Side-chain preferences of a nanobody against N-acetylglutamate synthase

A tryptophan, set in a β-strand between a serine and a glutamate, is the landmark of the site examined here on an actinomycete N-acetylglutamate synthase. Beyond it, the chain turns through a proline-containing loop and returns as another strand. The structures and outcomes described below all come from computation, and none has been measured.

The target sequence, possibly a single domain of the enzyme, is: MARSLDGLVLVPVADQAPGQVGTRTRFTYHEKDGEIWAGYAGGDVVRGHLVGTREGDRLDFRYVQLKRDGTTSSGHCVSTVVELPDGRVRLEESWEWESQPGSGTSVVEQVTEHDS

The starting nanobody is: EVQLVESGGGLVQPGGSLTLSCAASGFTVSGYGMAWYRQAPGKKRELVAGIGIFGLLRYDDSVKGRFTISRDNAKNSVYLQMNSLRAEDTAVYYCARYVGTPLLPQRLVWGQGTLVTVSS

The two are predicted to dock like this:
């Protein structure tokens, strides 16, 4: 079983929109007793929140976010927790909007000292 | 290369049925959200039905109860069963794959389209 997510900061791996300037979206995860939640912001996301559960190395959560254009969206994500050789955490995500059409996959990884 | 090839379009009478197929190559349909869109003459391309990675089904109000989207992972294909067809269902139907991260505007990969004509 990979390590606890509590207090970890994660960022997207290699997926920025053209013309996006500044910081990548940063997720600050928390974990207690099989419960997970995170706040996130950065890039085009003004404010986002997620909440859900962890079972082994599998996360199942709902998220909601506000973007700079004032729109909100919500969705469902299932993530696999992977521990990298250097000890950092990687989340391999399968996601689906519930508020609108759309789904896909994505990856976030724990920041390195360079990222912070 | 990612490809989506639609088939099954044709001429059908009002009240009839038709099954559209979308064969995918270059990726596995189970890993993506998939959808059918349609474009009638002089109109914008609009969502008809969608199926998400977790199986969430979404239908335009005008087709609810008449159309059914489904996915066959073994055949790497997506289907649209169209029943009780009406003249207003006449359009080119496109299969689409959703791509990208939820942090960015949603992107779509499109097929060539297949024509459905419903006429009395």

Residues are numbered sequentially along each chain, without an antibody numbering scheme. At the start, the binder's CDR2 lies against the strand carrying that tryptophan, target W95, and reaches across to target H76–V78. Binder L47, R58 and Y98 gather around the loop proline, target P101. In CDR3, binder P102 rests on target W95 and W97, and binder L103 meets target P12, T25 and F27. Each trial edits the working design, the best-ranked binder so far, and is judged against it. Edits are carried forward only when the variant ranks better.

The first trial, L56→Y + Y98→D, ranks worse. In the working design, CDR2 residue L56 lies on target E96 and E98, while CDR3 residue Y98 covers target P101 and G102. The variant has no reliably predicted placement, so its contacts are unknown. An aspartate seems a poor substitute for a ring against proline, although the larger side chain at 56 may also contribute.

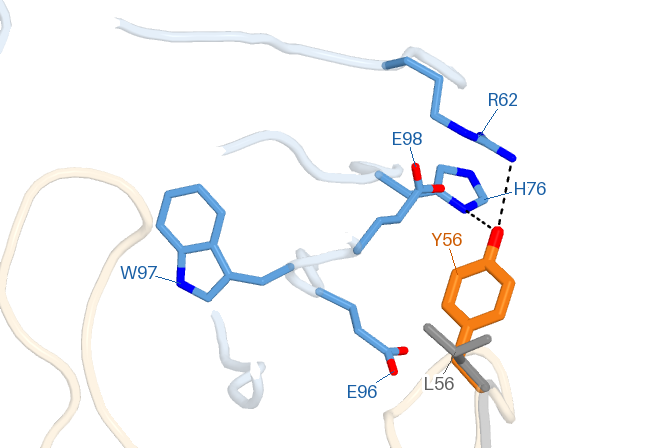
L56→Y is shown with the old side chain in gray, the new one in orange, and target residues including H76, E96 and E98 in blue. In every panel, a dashed line is a polar contact in that particular model; the text counts only contacts that most of the models share.

With I53→V + L104→S, the binder ranks better, and both edits are kept. In CDR2, the shorter valine retains contact with target S103 and G104 and adds target S94, while a backbone hydrogen bond shifts from target E96 to S103. In CDR3, a leucine that only grazes target Q20 and K67 gives way to a serine with a backbone hydrogen bond to K67. Binder T101 also gains target S106, and binder L103 gains target Y40. Smaller side chains may let both loops settle more closely, but their contributions cannot be separated.

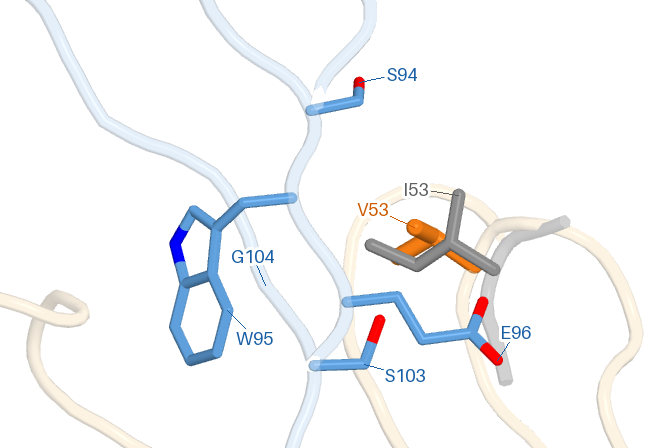
I53→V is shown beside target S94, E96, S103 and G104.

F54→K + Y98→I ranks far worse. The CDR2 phenylalanine spans a broad patch that includes target H76, C77, V78 and S94, and no dependable complex emerges for the variant. Lysine would bring a charge onto this partly nonpolar surface, while isoleucine would remove the flat face presented to target P101. Either could account for the decline.

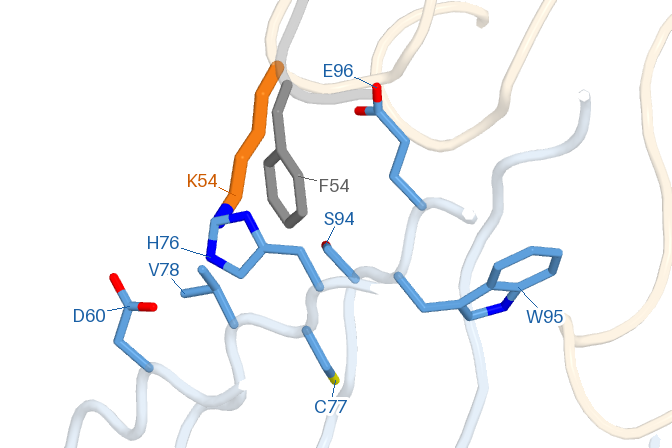
F54→K is overlaid on the earlier design's pose, near target H76, C77, V78 and S94.

The pair R58→L + R97→N also ranks far worse. Binder R58, in CDR2, hydrogen-bonds to the backbone of target W97, E98 and Q100 and leans on target P101. A leucine side chain cannot donate such bonds. Binder R97 has no consistent target contact, though it may support the shape of CDR3. The variant's placement is uncertain, leaving both explanations open.

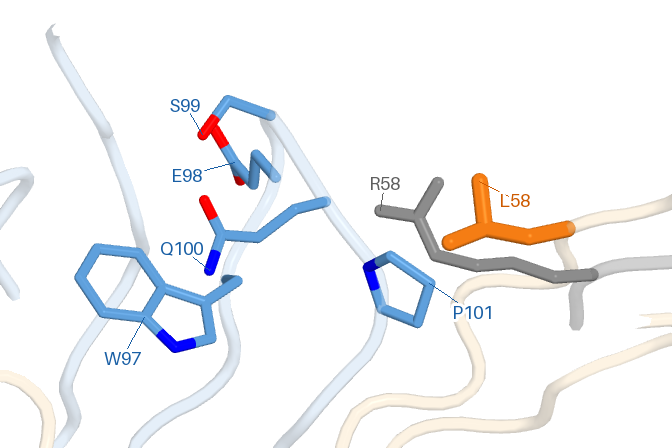
R58→L appears alongside the target segment from W97 to P101.

Replacing two glycines, G31→H + G100→Q, gives a design that ranks worse. The CDR1 histidine makes fuller contact with target T105, whereas the CDR3 glutamine, like the glycine before it, only brushes target W95. Nearby, binder T101 loses target S106, binder L103 loses target Y40, and binder S104 loses its bond to target K67. The pattern suggests that added bulk displaces CDR3 by more than the new contact can offset.

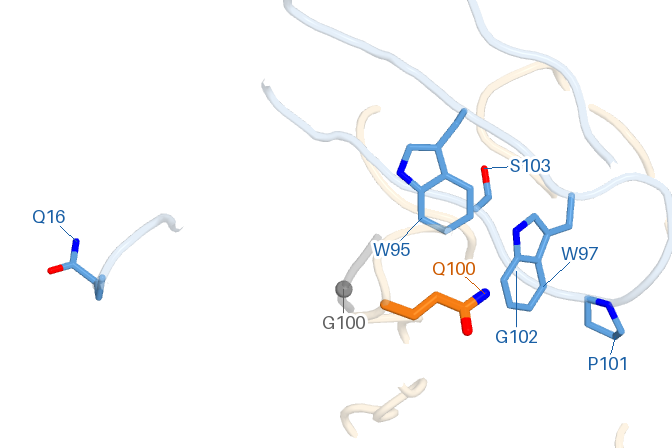
G100→Q is drawn with target Q16, W95, W97 and S103.

G55→L + T101→L ranks far worse and yields no trustworthy binding geometry. Binder G55 sits in CDR2 at the edge of target E96, and binder T101 lies against target S106. Leucine could restrict a turn that relies on glycine's flexibility at the first position, or crowd a small polar contact at the second.

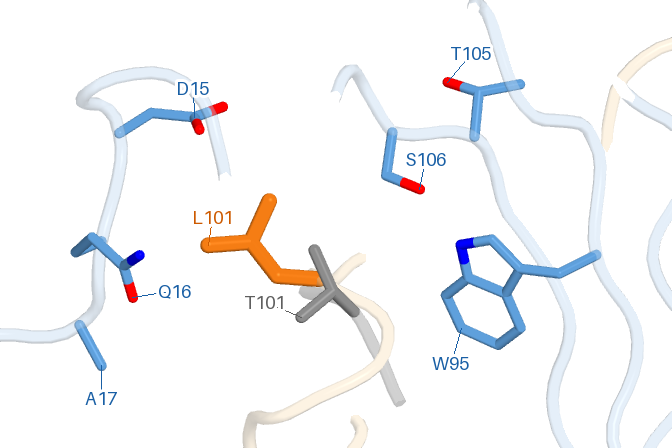
T101→L is shown among target D15, Q16, W95 and S106.

After L56→I + Y98→H, the ranking is essentially unchanged, and the working design stays as it is. Isoleucine touches target E96 as leucine does, and histidine takes over the tyrosine's contacts with target P101 and G102. Each edit preserves the general shape of its side chain, which suggests that binder position 98 can use a flat ring other than tyrosine.

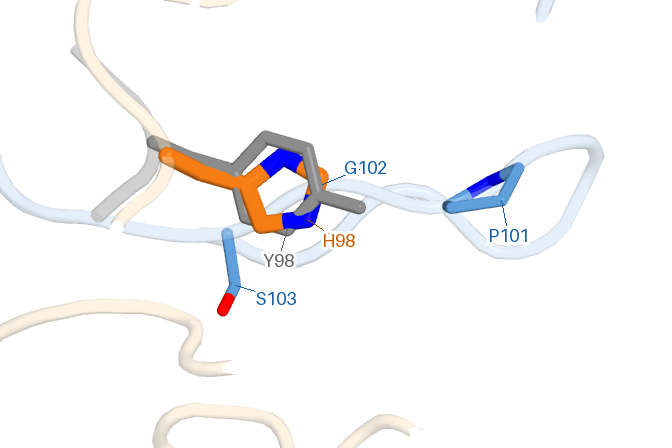
Y98→H faces target P101, G102 and S103.

The single edit T101→V ranks far worse. Valine is nearly the same size and shape as the threonine that meets target S106, but carries a methyl group in place of the hydroxyl. That difference is enough to leave the binder without a credible predicted position. The hydroxyl probably serves a polar environment or helps organize CDR3, although the contacts identify no hydrogen-bond partner for it.

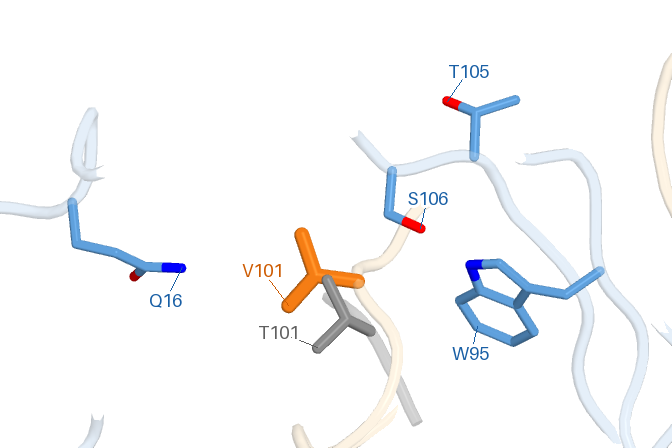
T101→V is drawn beside target Q16, W95, T105 and S106.

G31→K + Y98→F ranks better and becomes the working design. Lysine, like glycine, makes only glancing contact with target G104 and T105, and phenylalanine covers target P101 and G102 just as tyrosine does. The tyrosine hydroxyl therefore appears dispensable. A positive charge might suit this generally acidic target, but the unchanged contacts neither explain the gain nor assign it to one edit.

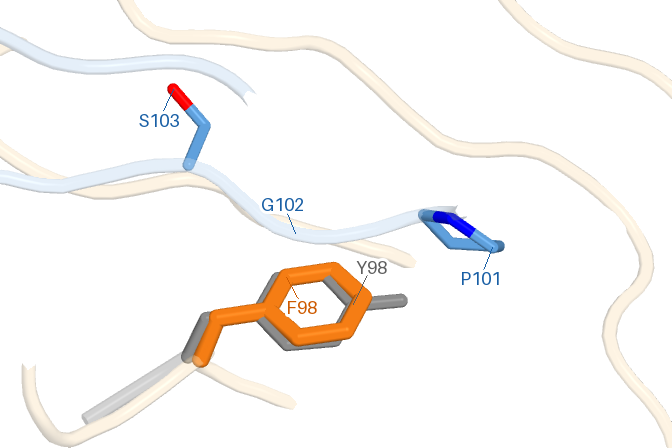
Y98→F is shown against target P101, G102 and S103.

The variant K31→S + T101→L ranks far worse and cannot be placed on the target with confidence. Binder K31 is only lightly engaged with target G104 and T105, whereas binder T101 sits directly against target S106. Given the result with valine alone, the loss of threonine is the likelier cause, though a cost from the serine is not excluded.

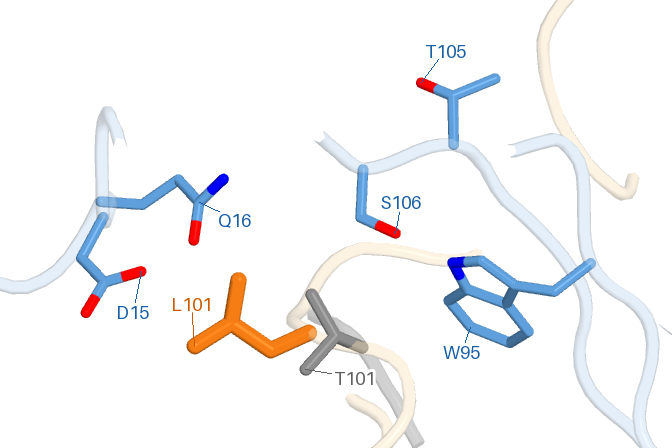
T101→L appears with target D15, Q16, W95, T105 and S106.

With K31→P + Q106→L, the design ranks worse. In CDR3, glutamine's hydrogen bond to target W97 is exchanged for nonpolar contact with target W95 and W97, and binder L103 loses target P12. Proline remains at the fringe of target G104 and T105, but it lacks a backbone NH and may constrain CDR1. More hydrophobic contact with the tryptophans evidently does not compensate for these combined changes.

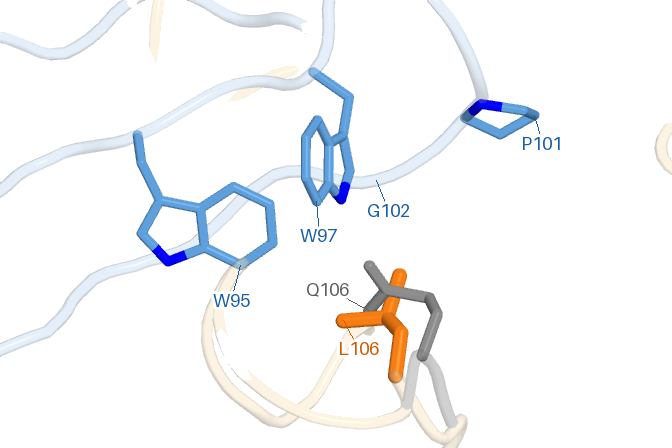
Q106→L is shown near target W95, W97, P101 and G102.

F98→S + L103→F ranks far worse. Serine forms a hydrogen bond to the backbone of target S103 but gives up the ring's coverage of target P101 and G102. The new phenylalanine at binder position 103 keeps target T25, F27 and Y40 and loses target P12. An uncovered proline and a rigid ring in a space suited to leucine are both plausible costs.

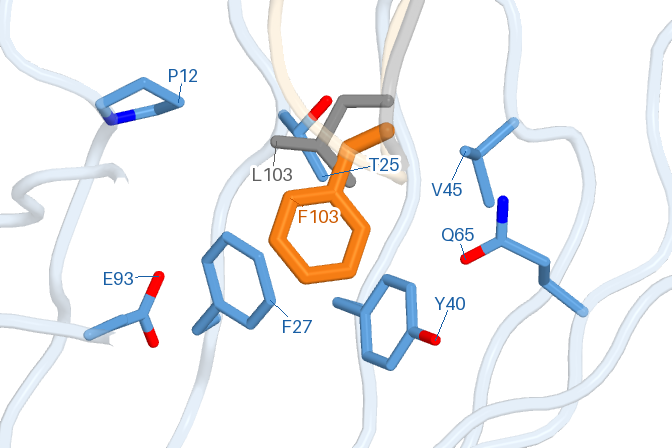
L103→F is drawn among target P12, T25, F27 and Y40.

The adjacent CDR2 edits G52→Y + V53→P rank far worse, with no convincing arrangement of the complex. Binder G52 lies close to target E96 and S103, where a tyrosine may not fit. Binder V53 rests on target S103 and G104 and makes a backbone hydrogen bond to the former, which proline could disrupt by removing the amide hydrogen or bending the loop.

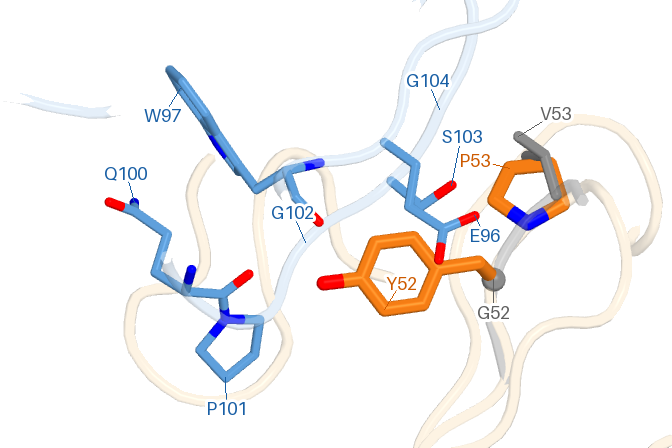
G52→Y + V53→P is overlaid on the earlier design's pose, beside target E96, S103 and G104.

In CDR3, P102→A + L103→S likewise ranks far worse. Alanine still touches target Y63 and W95, but lacks the proline's contact with target W97 and its backbone hydrogen bonds to target Q65 and K67. Serine merely skims the patch that leucine fills around target F27 and Y40, and binder S104 also loses its bond to target K67. The original pair appears to supply both nonpolar surface and a loop shape that aligns the backbone.

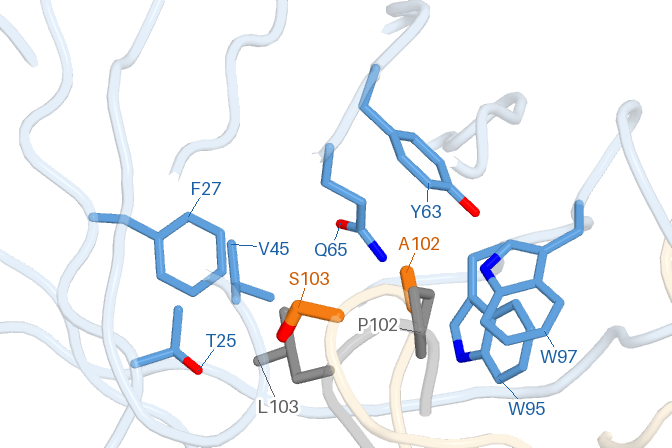
P102→A + L103→S is shown with target F27, Y63, Q65, W95 and W97.

On its own, F54→L ranks better, and it is carried forward. Leucine preserves the contacts with target H76, C77, V78, S94 and E96, including the backbone hydrogen bond to E96. The gain comes even though binder R58 loses its bond to the backbone of target W97. This patch thus does not require an aromatic ring. A smaller, more flexible hydrophobe may fit it more comfortably, although the contacts do not show why.

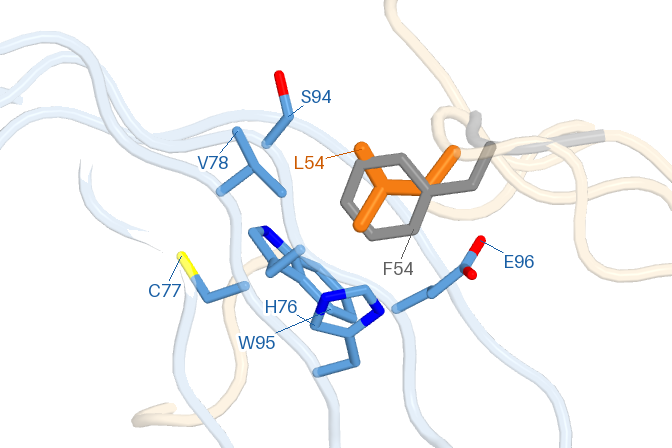
F54→L is drawn against target H76, C77, V78, S94 and E96.

T101→S + S104→G ranks about level with the working design and is not retained. The new serine loses contact with target S106, and the glycine loses the bond to target K67. Binder P102 trades several contacts for a backbone hydrogen bond to target W97, while binder L103 gains target V45 and binder Q106 gains target W95. These shifts seem to balance. Serine's tolerance at 101, in contrast to valine, supports a role for the hydroxyl.

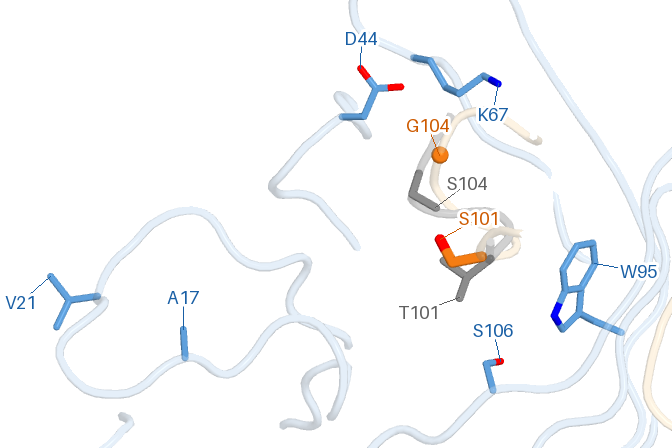
T101→S + S104→G appears with target D44, K67, W95 and S106.

The combination G52→K + L56→Y ranks far worse. Lysine adds contact with target E96 and S103 and a hydrogen bond to the backbone of target W97, while tyrosine keeps leucine's contact with target E96. However, binder V53 loses target S94, binder L54 loses target C77, and binder R58 loses its bond to target E98. The larger side chains probably make their contacts at the expense of the seating of CDR2.

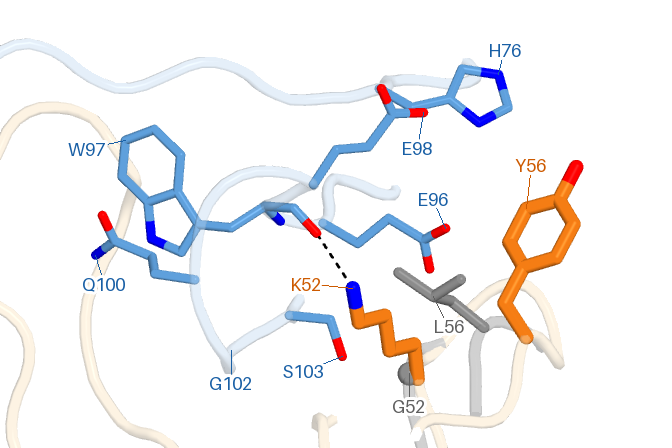
G52→K + L56→Y is shown beside target E96, W97, E98 and S103.

G52→P + T101→R ranks far worse, and its mode of binding is unresolved. Proline would stiffen CDR2 where glycine approaches target E96 and S103, and arginine would put a long, charged side chain where threonine meets target S106. The result agrees with a preference for small residues at both positions, without isolating either.

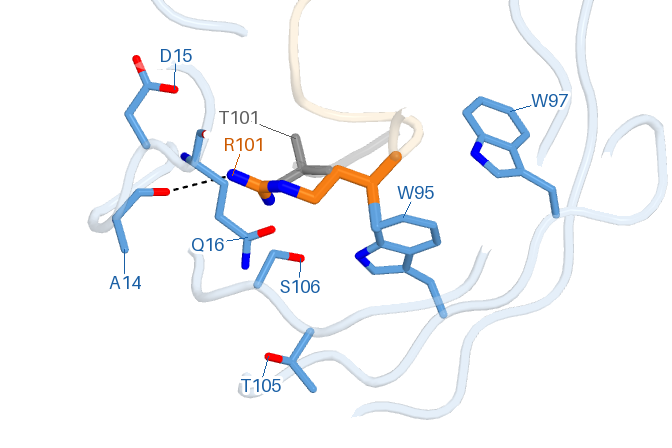
T101→R is drawn among target D15, Q16, W95 and S106.

With G33→N + V53→I, the binder ranks far worse and has no well-defined position on the target. In the working design, CDR1 residue G33 pairs backbone to backbone with target S103, and binder V53 lies on target S94 and G104. Isoleucine at 53 is compatible with the starting interface, so suspicion falls mainly on the asparagine, which may obstruct the close approach of the two backbones.

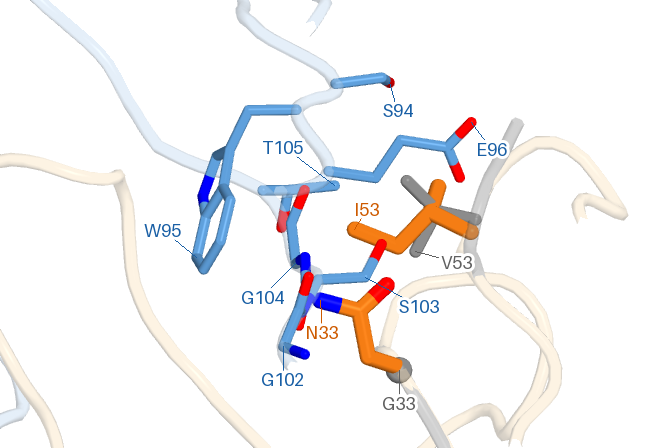
G33→N + V53→I is overlaid on the earlier design's pose, near target S94, S103 and G104.

The best design of the series carries G31→K + I53→V + F54→L + Y98→F + L104→S. It ranks far better than the starting nanobody, and its interface is predicted with confidence.

Its sequence is: EVQLVESGGGLVQPGGSLTLSCAASGFTVSKYGMAWYRQAPGKKRELVAGIGVLGLLRYDDSVKGRFTISRDNAKNSVYLQMNSLRAEDTAVYYCARFVGTPLSPQRLVWGQGTLVTVSS

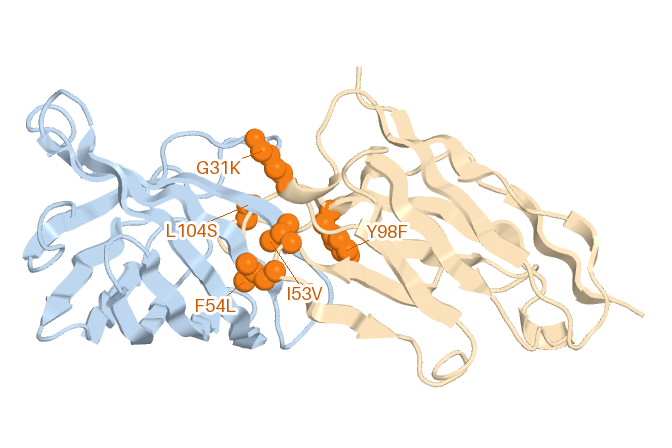
The whole complex shows the target in pale blue, the binder in pale orange, and the side chains that differ from the start as orange spheres.

The predictions favor a binder that brings compact hydrophobic side chains to the target's strands. In CDR2, this means valine at 53 against target S94 and G104, and leucine at 54 over target H76–V78. The loop around target P101 is best served by a flat ring at binder position 98 and an arginine at 58 that bonds to the target backbone. In CDR3, the favored arrangement is a small hydroxyl-bearing residue at 101, proline at 102 against target W95 and W97, leucine at 103 beside target F27, and a small residue such as serine at 104 near target K67. CDR1 adds backbone pairing in the best design, from binder K31 to target T105 and from binder G33 to target S103.

The clearest change to avoid is a nonpolar replacement for binder T101. On the less direct evidence of paired edits, the predictions also disfavor replacing the binder's glycines at 33, 52, 55 and 100, placing a charge at 54, removing the ring at 98, or trimming the proline and leucine at 102 and 103. Additional contacts appear to help predicted binding only when they leave the close fit of CDR2 and CDR3 intact.